# Mutating a nanobody against bacterial 5-formyltetrahydrofolate cyclo-ligase

Let's begin with the surface that the nanobody covered. It was a largely helical patch on bacterial 5-formyltetrahydrofolate cyclo-ligase, an enzyme of folate metabolism, where methionine, leucine and alanine side chains lay among polar and charged ones.

The target sequence: MPKTTIRETLLRQRRRLPADQCMSLSLEIQSYLMALDLFREADTLALYSPVQNEVYTEALFAEARQQKKRIVYPRVCGDDLEFVEVVSRSDLVHGYFGVLEPGEGPRVDVGEIDLLVVPGVAFDRVGHRLGYGKGFYDRALRAAPQSCRLAGLCFDFQWMTALPYDAHDVRMHAVVTEAGCRYCEQSRQ

The starting nanobody: EVQLLESGGGLVQPGGSLRLSCAASGFDFSKYVISWVRQAPGKGPEWVSGILIGYDLKYYARSVEGRFTISRDNSKNTLYLQMNSLRAEDTAVYYCAKNGRGKVGRYGSYYDHRGQGTLVTVSS

Co-folded model of the target and the binder:
């Protein structure tokens, strides 16, 4: 199945998710991630600002603040993402594609990120990710060191048996849905 | 035992205000989303607002955003729904409902407990 057909189908289904289901399932997903050593051990955490019924990340932010983690959010800069420290969600302003981005704050190199929480249109059983087709996360993920753990968040209907992929695509270490956490074969090989 | 008791309903004119209360007990508030759900005569349930009390995160349906405010009083284990600028289409029985943990499903299957409801009638 072509990537564009997968995107159209899954994004249409996600857009139809009722608001209370999106909220409740997102809480379950965030709760599963918070229970993982990947989250507990991370000192620097990258989150995303959800759009179009993406899994919410607000409880992750609140918990990470309580645990005194450094939290960063992506901001579009040219064709790439840069990561900027955020201490309050009110620091986020409307930016590229209508996505909330940090307005001010220290830049943080991707090499300093311990856990990068990644959005996507779909994920598969071995950690492949289908994005929106603009390449922003693809480039940022390739720049991430081996020490940077990658967790994809999606609803269970976005979790596929297999996705089309390129040999050089970066795989997630874990994919978390409302059905639980799914550890992926390590991409270090 | 989980208990939820709604109050504060009544008859009000369009443009008016009411405050609903939900007295809640028997569960750890920090672990659950508590929602206001309404059901108009002859219609299915409609989610209105929800709060994740542990993080004070508040959510609203688009039909009520800007008019309704969910809040809580920790000293009384009470949730409130302040309803302003009421319209005839807000007429319904309003329920306070607790989401079940670990359940995945359709809208109504996510609530494992609800109260008996309180009637709000918006009419001239």
């Amino acid at each position: 199945m072509p990537k564009t057909t997968i995107r159209e189908t899954l994004l249409r289904q996600r857009r139809r998710l009722p608001a209370d289901q999106c909220m409740s399932l997102s809480l379950e997903i965030q709760s599963y991630l918070m229970a993982l050593d990947l989250f507990r051990e991370a000192d620097t955490l990258a989150l995303y600002s959800p759009v179009q019924n993406e899994v919410y990340t607000e409880a992750l932010f609140a918990e990470a603040r309580q645990q005194k983690k450094r939290i960063v959010y992506p901001r579009v800069c040219g064709d790439d993402l840069e990561f900027v420290e955020v201490v309050s969600r009110s620091d986020l302003v409307h930016g590229y594609f209508g996505v909330l981005e940090p307005g001010e704050g220290p830049r943080v190199d991707v090499g300093e990120i311990d856990l990068l929480v990644v959005p996507g249109v779909a994920f598969d059983r071995v950690g492949h990710r289908l994005g929106y087709g603009k390449g922003f996360y693809d480039r940022a993920l390739r720049a991430a060191p081996q020490s940077c753990r990658l967790a994809g968040l999606c609803f269970d209907f976005q979790w596929m048996t297999a996705l089309p992929y390129d040999a050089h695509d970066v795989r997630m270490h874990a994919v978390v849905t409302e059905a639980g956490c799914r550890y992926c074969e390590q991409s270090r090989q | 035992e989980v208990q939820l008791l709604e109050s504060g309903g009544g008859l009000v004119q369009p443009g008016g205000s009411l405050r609903l209360s939900c007295a809640a007990s028997g569960f750890d508030f920090s672990k659950y989303v508590i929602s206001w759900v309404r059901q108009a005569p002859g219609k299915g349930p409609e989610w209105v607002s929800g709060i994740l009390i542990g993080y004070d995160l508040k959510y609203y349906a688009r039909s009520v955003e800007g008019r309704f405010t969910i809040s809580r009083d920790n000293s009384k284990n009470t949730l409130y729904l302040q309803m302003n600028s009421l319209r005839a289409e807000d007429t319904a029985v309003y329920y306070c409902a607790k989401n079940g943990r670990g359940k995945v499903g359709r809208y109504g299957s996510y609530y494992d407990h609800r109260g008996q409801g309180t009637l709000v009638t918006v009419s001239s």

All the structures and binding effects here were predicted by computation, and none was measured. Residues are numbered sequentially along each chain, with no antibody numbering scheme.

In the starting model, the nanobody's Val33 in CDR1, Trp47 in the framework and Tyr59 in CDR2 gathered around target Met23. CDR2 also reached the helix bearing target Glu58 and Glu63, while CDR3 lay near target Asp20 and Ser24. Each step mutated the best nanobody so far, which I'll call the working design, and was compared with it.

## Step 1: G54K

We started in CDR2, where Gly54 had no steady contact with the target. With lysine there, the variant ranked far higher and became the working design. Lys54 only grazed target Glu63, so direct contact hardly explained so large a gain. Attraction between their opposite charges may have contributed.

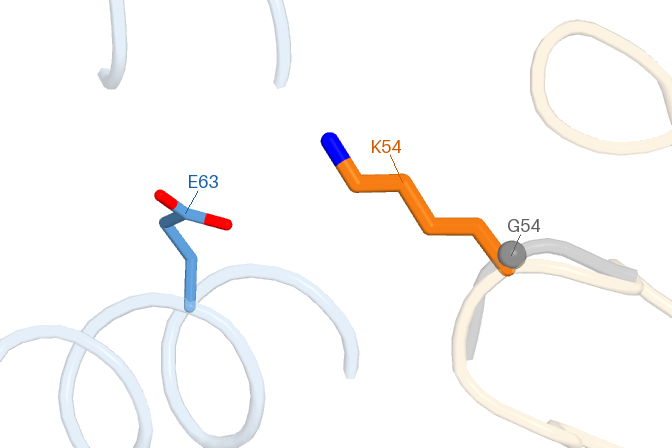
G54K near target Glu63, with the old residue in gray, the new one in orange and the target in blue. The close-ups each come from a single predicted structure, whose polar contacts are dashed; some don't hold up in repeat predictions, and the text doesn't count them.

## Step 2: Y110V

Over in CDR3, Tyr110, which had no consistent partner in the working design, was changed to valine. The ranking stayed about level, and the mutation was set aside. Val110 did rest against target Gln21 and Ser24, a reminder that new contacts need not improve a design.

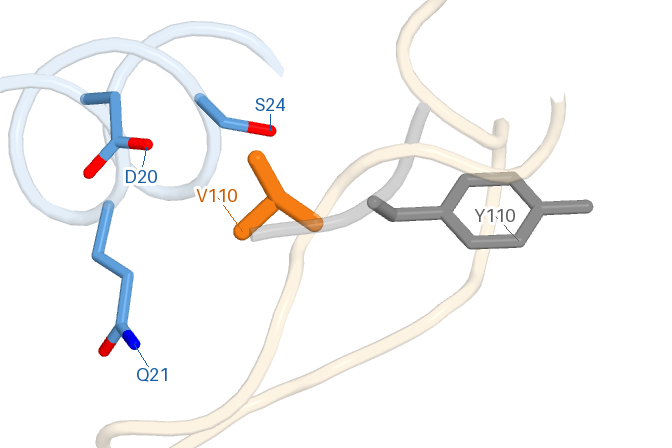
Y110V beside target Asp20, Gln21 and Ser24.

## Step 3: G105S and Y110V

The same valine was then paired with serine in place of Gly105, also in CDR3. Neither old residue touched the target steadily. Together the mutations were predicted to stabilize the complex, and both were carried forward.

Val110 lay against target Asp20, Gln21 and Ser24, while the binder's Arg101 gained packing with target Glu28, and its Tyr111 with target Asp20. Ser105 made no lasting contact. Since valine alone had been neutral, serine may have helped indirectly by shaping the loop.

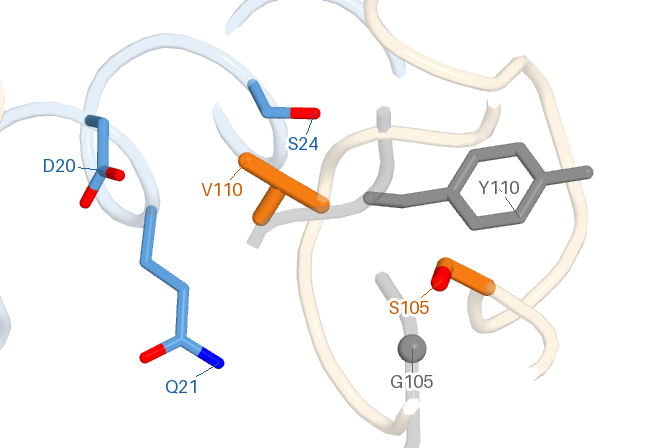
G105S and Y110V, with target Asp20, Gln21 and Ser24.

## Step 4: L57I

Leu57 in CDR2 sat against target Glu58 and Ala59. Exchanging it for isoleucine made little difference to the ranking, so leucine stayed. Ile57 kept both partners, and the binder's Val104 picked up target Leu25. The two isomers apparently filled the space about equally well.

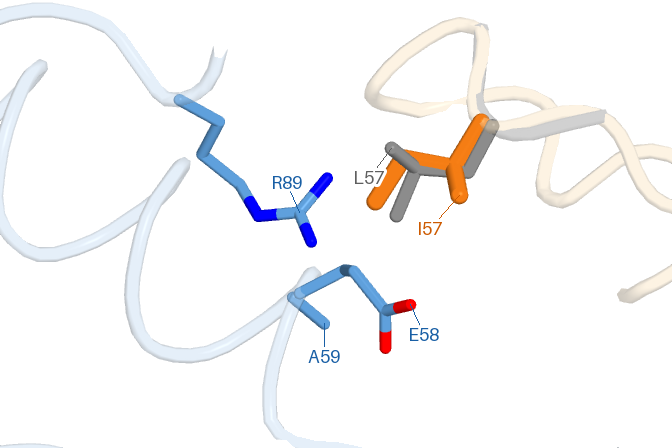
L57I with target Glu58, Ala59 and Arg89.

## Step 5: G102H and Y111T

Here histidine replaced Gly102 and threonine replaced Tyr111, both in CDR3. The glycine had brushed target Glu28, and the tyrosine had packed against target Asp20 and hydrogen-bonded to it. This pair ranked far lower and was dropped. The nanobody could not be placed reliably on the target. Crowding at position 102 or loss of the tyrosine's contacts could have been responsible.

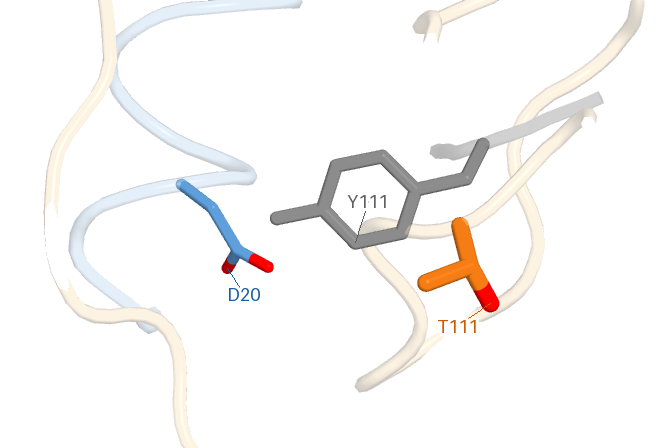
Y111T near target Asp20, with the variant laid onto the earlier design's pose.

## Step 6: Y55F and Y111E

Tyr55 in CDR2 became phenylalanine, and Tyr111 became glutamate. The former had covered target Ala59, Ala62 and Glu63, with a hydrogen bond to Glu63, and the latter had held target Asp20. The prediction was a strongly destabilized complex, and neither mutation was kept.

No trustworthy pose emerged, so we can only reason from chemistry. Phenylalanine lacks tyrosine's hydrogen-bonding hydroxyl, and glutamate may have been repelled by target Asp20. This step could not separate those effects.

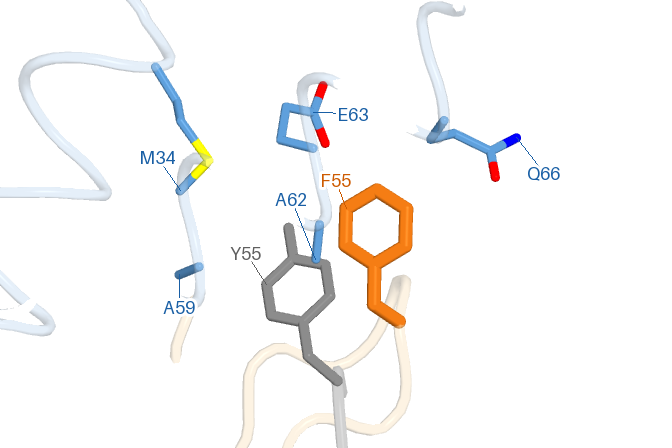
Y55F with target Met34, Ala59, Ala62, Glu63 and Gln66.

## Step 7: R101E

Now consider Arg101 in CDR3, which leaned on target Leu27 and Glu28, formed a salt bridge with that glutamate and hydrogen-bonded to target Ser31. Glutamate in its place ranked lower, so arginine remained.

Glu101 found no steady partner. Contacts gained from binder Asn99 to target Ser24 and from binder Val104 to target Leu25 did not compensate. Reversing the charge probably traded attraction for repulsion.

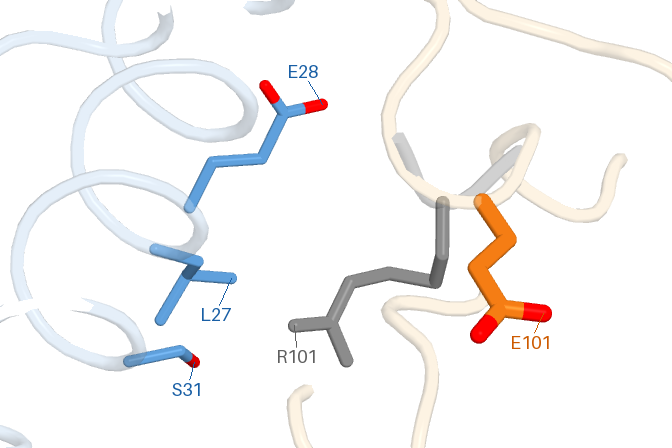
R101E with target Leu27, Glu28 and Ser31.

## Step 8: G100R

Next door in CDR3, Gly100 lightly touched target Ser24 and Glu28. Arginine at this position was predicted to stabilize the complex greatly, and it joined the working design.

Arg100 itself still only skimmed those two residues, and the contacts changed elsewhere. Binder Val104 settled against target Leu25 and Glu28, binder Arg106 gained a backbone hydrogen bond with target Gln21, and binder Val110 lost target Ser24. Replacing a flexible glycine may have organized the loop, and positive charge may have suited the acidic surroundings.

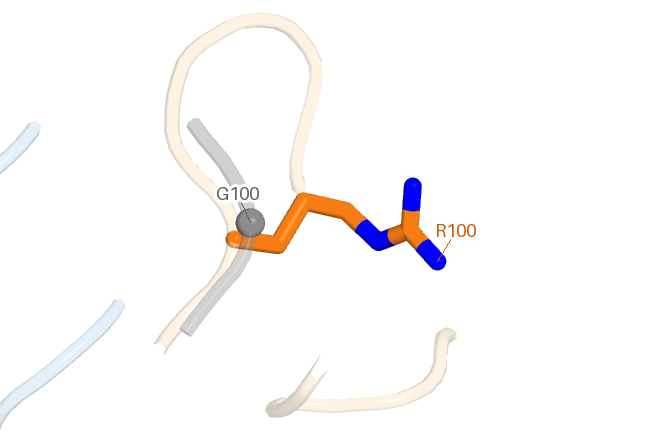
G100R, with no target residue close enough to be drawn.

## Step 9: V110Y

Val110, now resting on target Asp20 and Gln21, was turned back into tyrosine. The reversal ranked lower, and valine was retained.

Tyr110 packed against target Gln21 and hydrogen-bonded to it, but the binder's Val104, Arg106 and Tyr111 lost their packing with target Glu28, Phe157 and Asp20, respectively. The larger ring seemed to disturb its neighbors. Given the tie in step 2, valine's advantage probably depended on the rest of the loop.

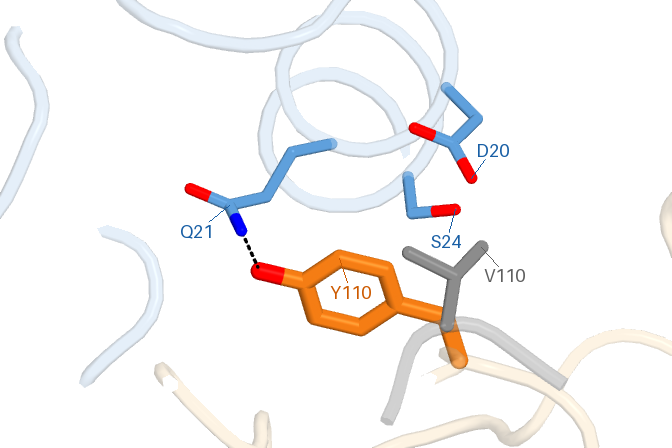
V110Y beside target Asp20, Gln21 and Ser24.

## Step 10: L57R and N99V

This step put arginine at Leu57 in CDR2 and valine at Asn99 in CDR3. The leucine had lain on target Glu58 and Ala59, while the asparagine had only grazed target Met23 and Ser24. The variant ranked far below the working design and was discarded.

The nanobody shifted, with Arg57 forming a salt bridge to target Glu63 and a hydrogen bond to target Gln66, and Val99 meeting target Ser24. Despite other new contacts, binder Val33, Trp47 and Tyr55 came away from target Met23, Ala19 and Ala59, respectively. That displacement plausibly outweighed the gains, though neither mutation could be blamed individually.

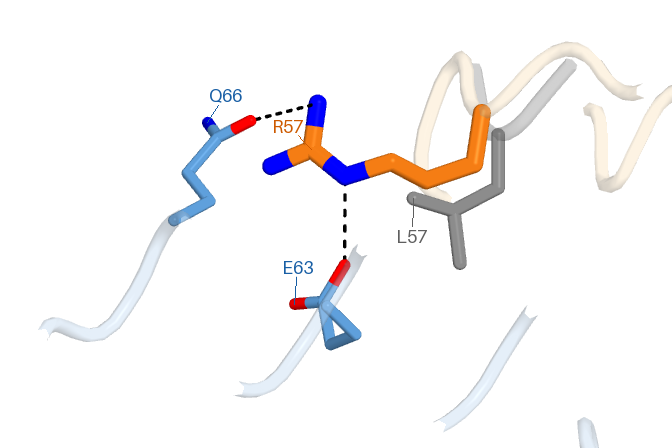
L57R with target Glu63 and Gln66, the old binder laid onto the new pose.

## Step 11: Y111R

Tyr111, the binder's hydrogen-bonding partner for target Asp20, was next mutated on its own. Arginine was predicted to destabilize the complex severely, so tyrosine stayed.

Arg111 made no steady contact, the pose moved, and binder Arg101 lost both its packing and its salt bridge to target Glu28. Opposite charge was evidently not enough beside target Asp20. The tyrosine's shape and hydrogen bond may have helped position the whole loop.

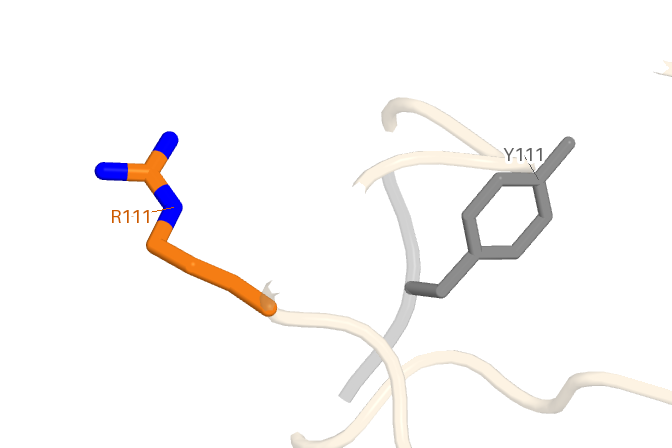
Y111R, with the old binder laid onto the new pose and no target residue near enough to draw.

## Step 12: Y59R and Y111H

Arginine replaced Tyr59 in CDR2, which had packed against target Met23 and Tyr56, while histidine replaced Tyr111 opposite target Asp20. The combination ranked lower and was left behind.

Arg59 kept both partners and added a salt bridge to target Glu58, but His111 scarcely reached target Asp20. Binder Trp47 also lost target Met23, and binder Tyr55 lost target Gln66. A poorer fit at position 111 would agree with step 11, although Arg59 may have shared the cost.

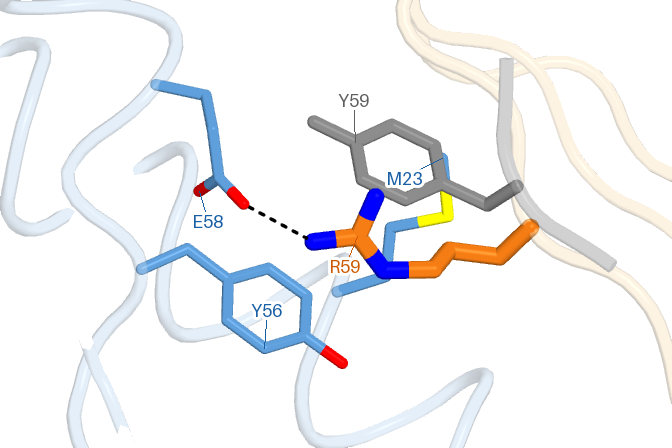
Y59R with target Met23, Tyr56 and Glu58.

## Step 13: R100K

Back in CDR3, Arg100, in glancing contact with target Ser24 and Glu28, became lysine. The two ranked about equally, and the working design kept arginine. Lys100 just brushed target Glu28, while binder Asn99 and Val110 gained contacts with target Ser24. Either long, positive side chain seemed to serve, leaving open whether charge or backbone restraint mattered more.

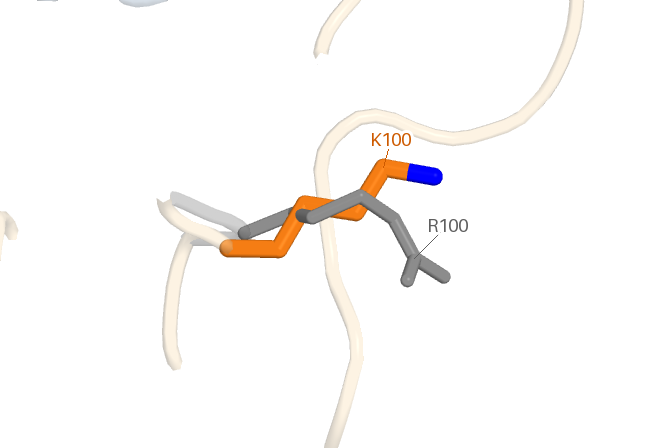
R100K, with no target residue within drawing distance.

## Step 14: V104I

Val104 in CDR3 lay against target Leu25 and Glu28. Enlarging it to isoleucine left predicted stability essentially unchanged, and the mutation was not adopted. Ile104 kept those partners and also reached target Ser24, which gained a hydrogen bond from binder Asn99. There was apparently room for an extra carbon, but little reward for it.

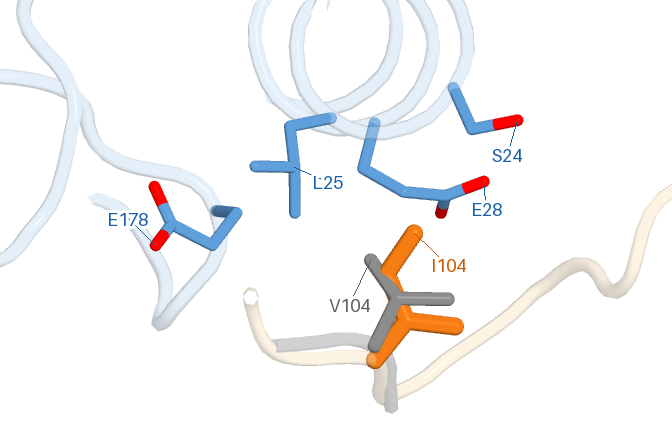
V104I with target Ser24, Leu25, Glu28 and Glu178.

## Step 15: L57F

Leu57, still seated on target Glu58 and Ala59, was changed to phenylalanine. The ranking fell sharply, and leucine remained.

Phe57 kept those contacts and added target Leu27 and Ala62, but the nanobody moved. Binder Val33 traded target Met23 for Leu27, binder Leu52 traded target Leu27 for Ser31, and binder Trp47 lost target Ala19. The ring was probably too bulky to fit without displacing the surrounding interface.

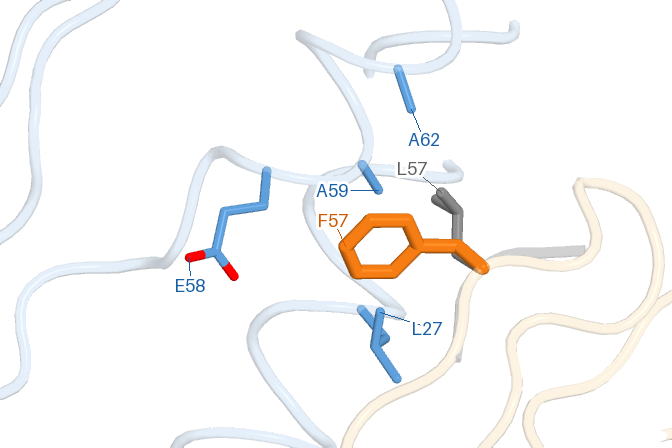
L57F with target Leu27, Glu58, Ala59 and Ala62, the old binder laid onto the new pose.

## Step 16: L57I

Isoleucine was tried again in place of Leu57, opposite target Glu58 and Ala59, now with Arg100 in the binder. It ranked roughly level with the working design, which stayed as it was. Both contacts persisted, suggesting that this site tolerated different branching at the same size.

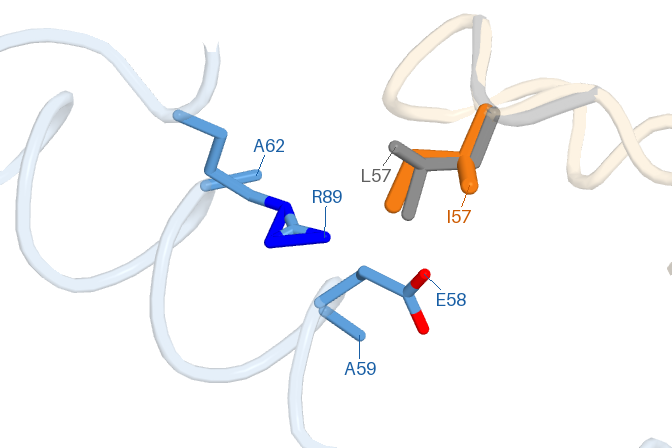
L57I with target Glu58, Ala59, Ala62 and Arg89.

## Step 17: V104N and Y111R

In CDR3, Val104 became asparagine and Tyr111 became arginine. The valine had touched target Leu25 and Glu28, and the tyrosine target Asp20. A large destabilization was predicted, and the pair was rejected.

Neither new residue held a steady contact. As the pose shifted, target Glu28 lost its salt bridge with binder Arg101 and its backbone hydrogen bond with binder Gly102. Y111R alone had already ranked far lower and could account for this, so the effect of asparagine remained unknown.

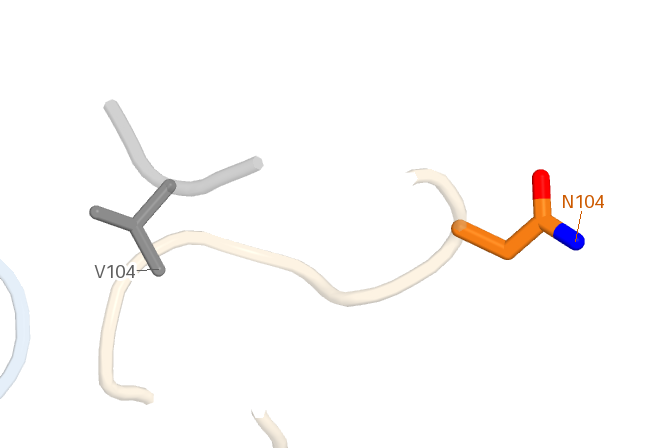
V104N, with the old binder laid onto the new pose and no target residue close enough to show.

## The design with G54K, G100R, G105S and Y110V

The best design overall was the one from step 8. It ranked far higher than the start, and its interface was predicted with confidence.

Its sequence: EVQLLESGGGLVQPGGSLRLSCAASGFDFSKYVISWVRQAPGKGPEWVSGILIKYDLKYYARSVEGRFTISRDNSKNTLYLQMNSLRAEDTAVYYCAKNRRGKVSRYGSVYDHRGQGTLVTVSS

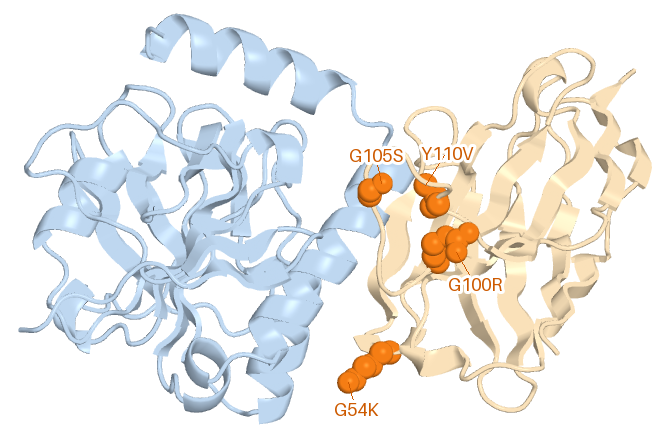
The whole final complex, with the target in pale blue, the binder in pale orange and the side chains from G54K, G100R, G105S and Y110V as orange spheres.

## What this target wanted from a binder

So what did the predictions favor? First, they favored well-placed positive charge. In the final model, binder Lys54 formed a salt bridge with target Glu63, and binder Arg101 formed one with target Glu28. Binder position 100 accepted arginine or lysine despite making little contact.

Second, they favored particular shapes. Tyrosine at binder position 111 held target Asp20, and every variant that replaced it ranked lower, though only arginine was tested alone. Binder position 57 suited leucine or isoleucine, and 104 suited valine or isoleucine. Valine was preferred to tyrosine at 110 in the loop carrying Ser105 and Arg100.

Third, they favored keeping the pose, with binder Val33, Trp47 and Tyr59 around target Met23, binder Leu52 on target Leu27, and binder Tyr55 against target Glu63. None of these hydrophobic or aromatic residues was mutated in isolation, so their value was inferred from contacts.

The predictions argued against glutamate at binder position 101, phenylalanine at 57 and arginine at 111. More broadly, they disfavored mutations that gained a local contact while pulling the rest of the nanobody out of place.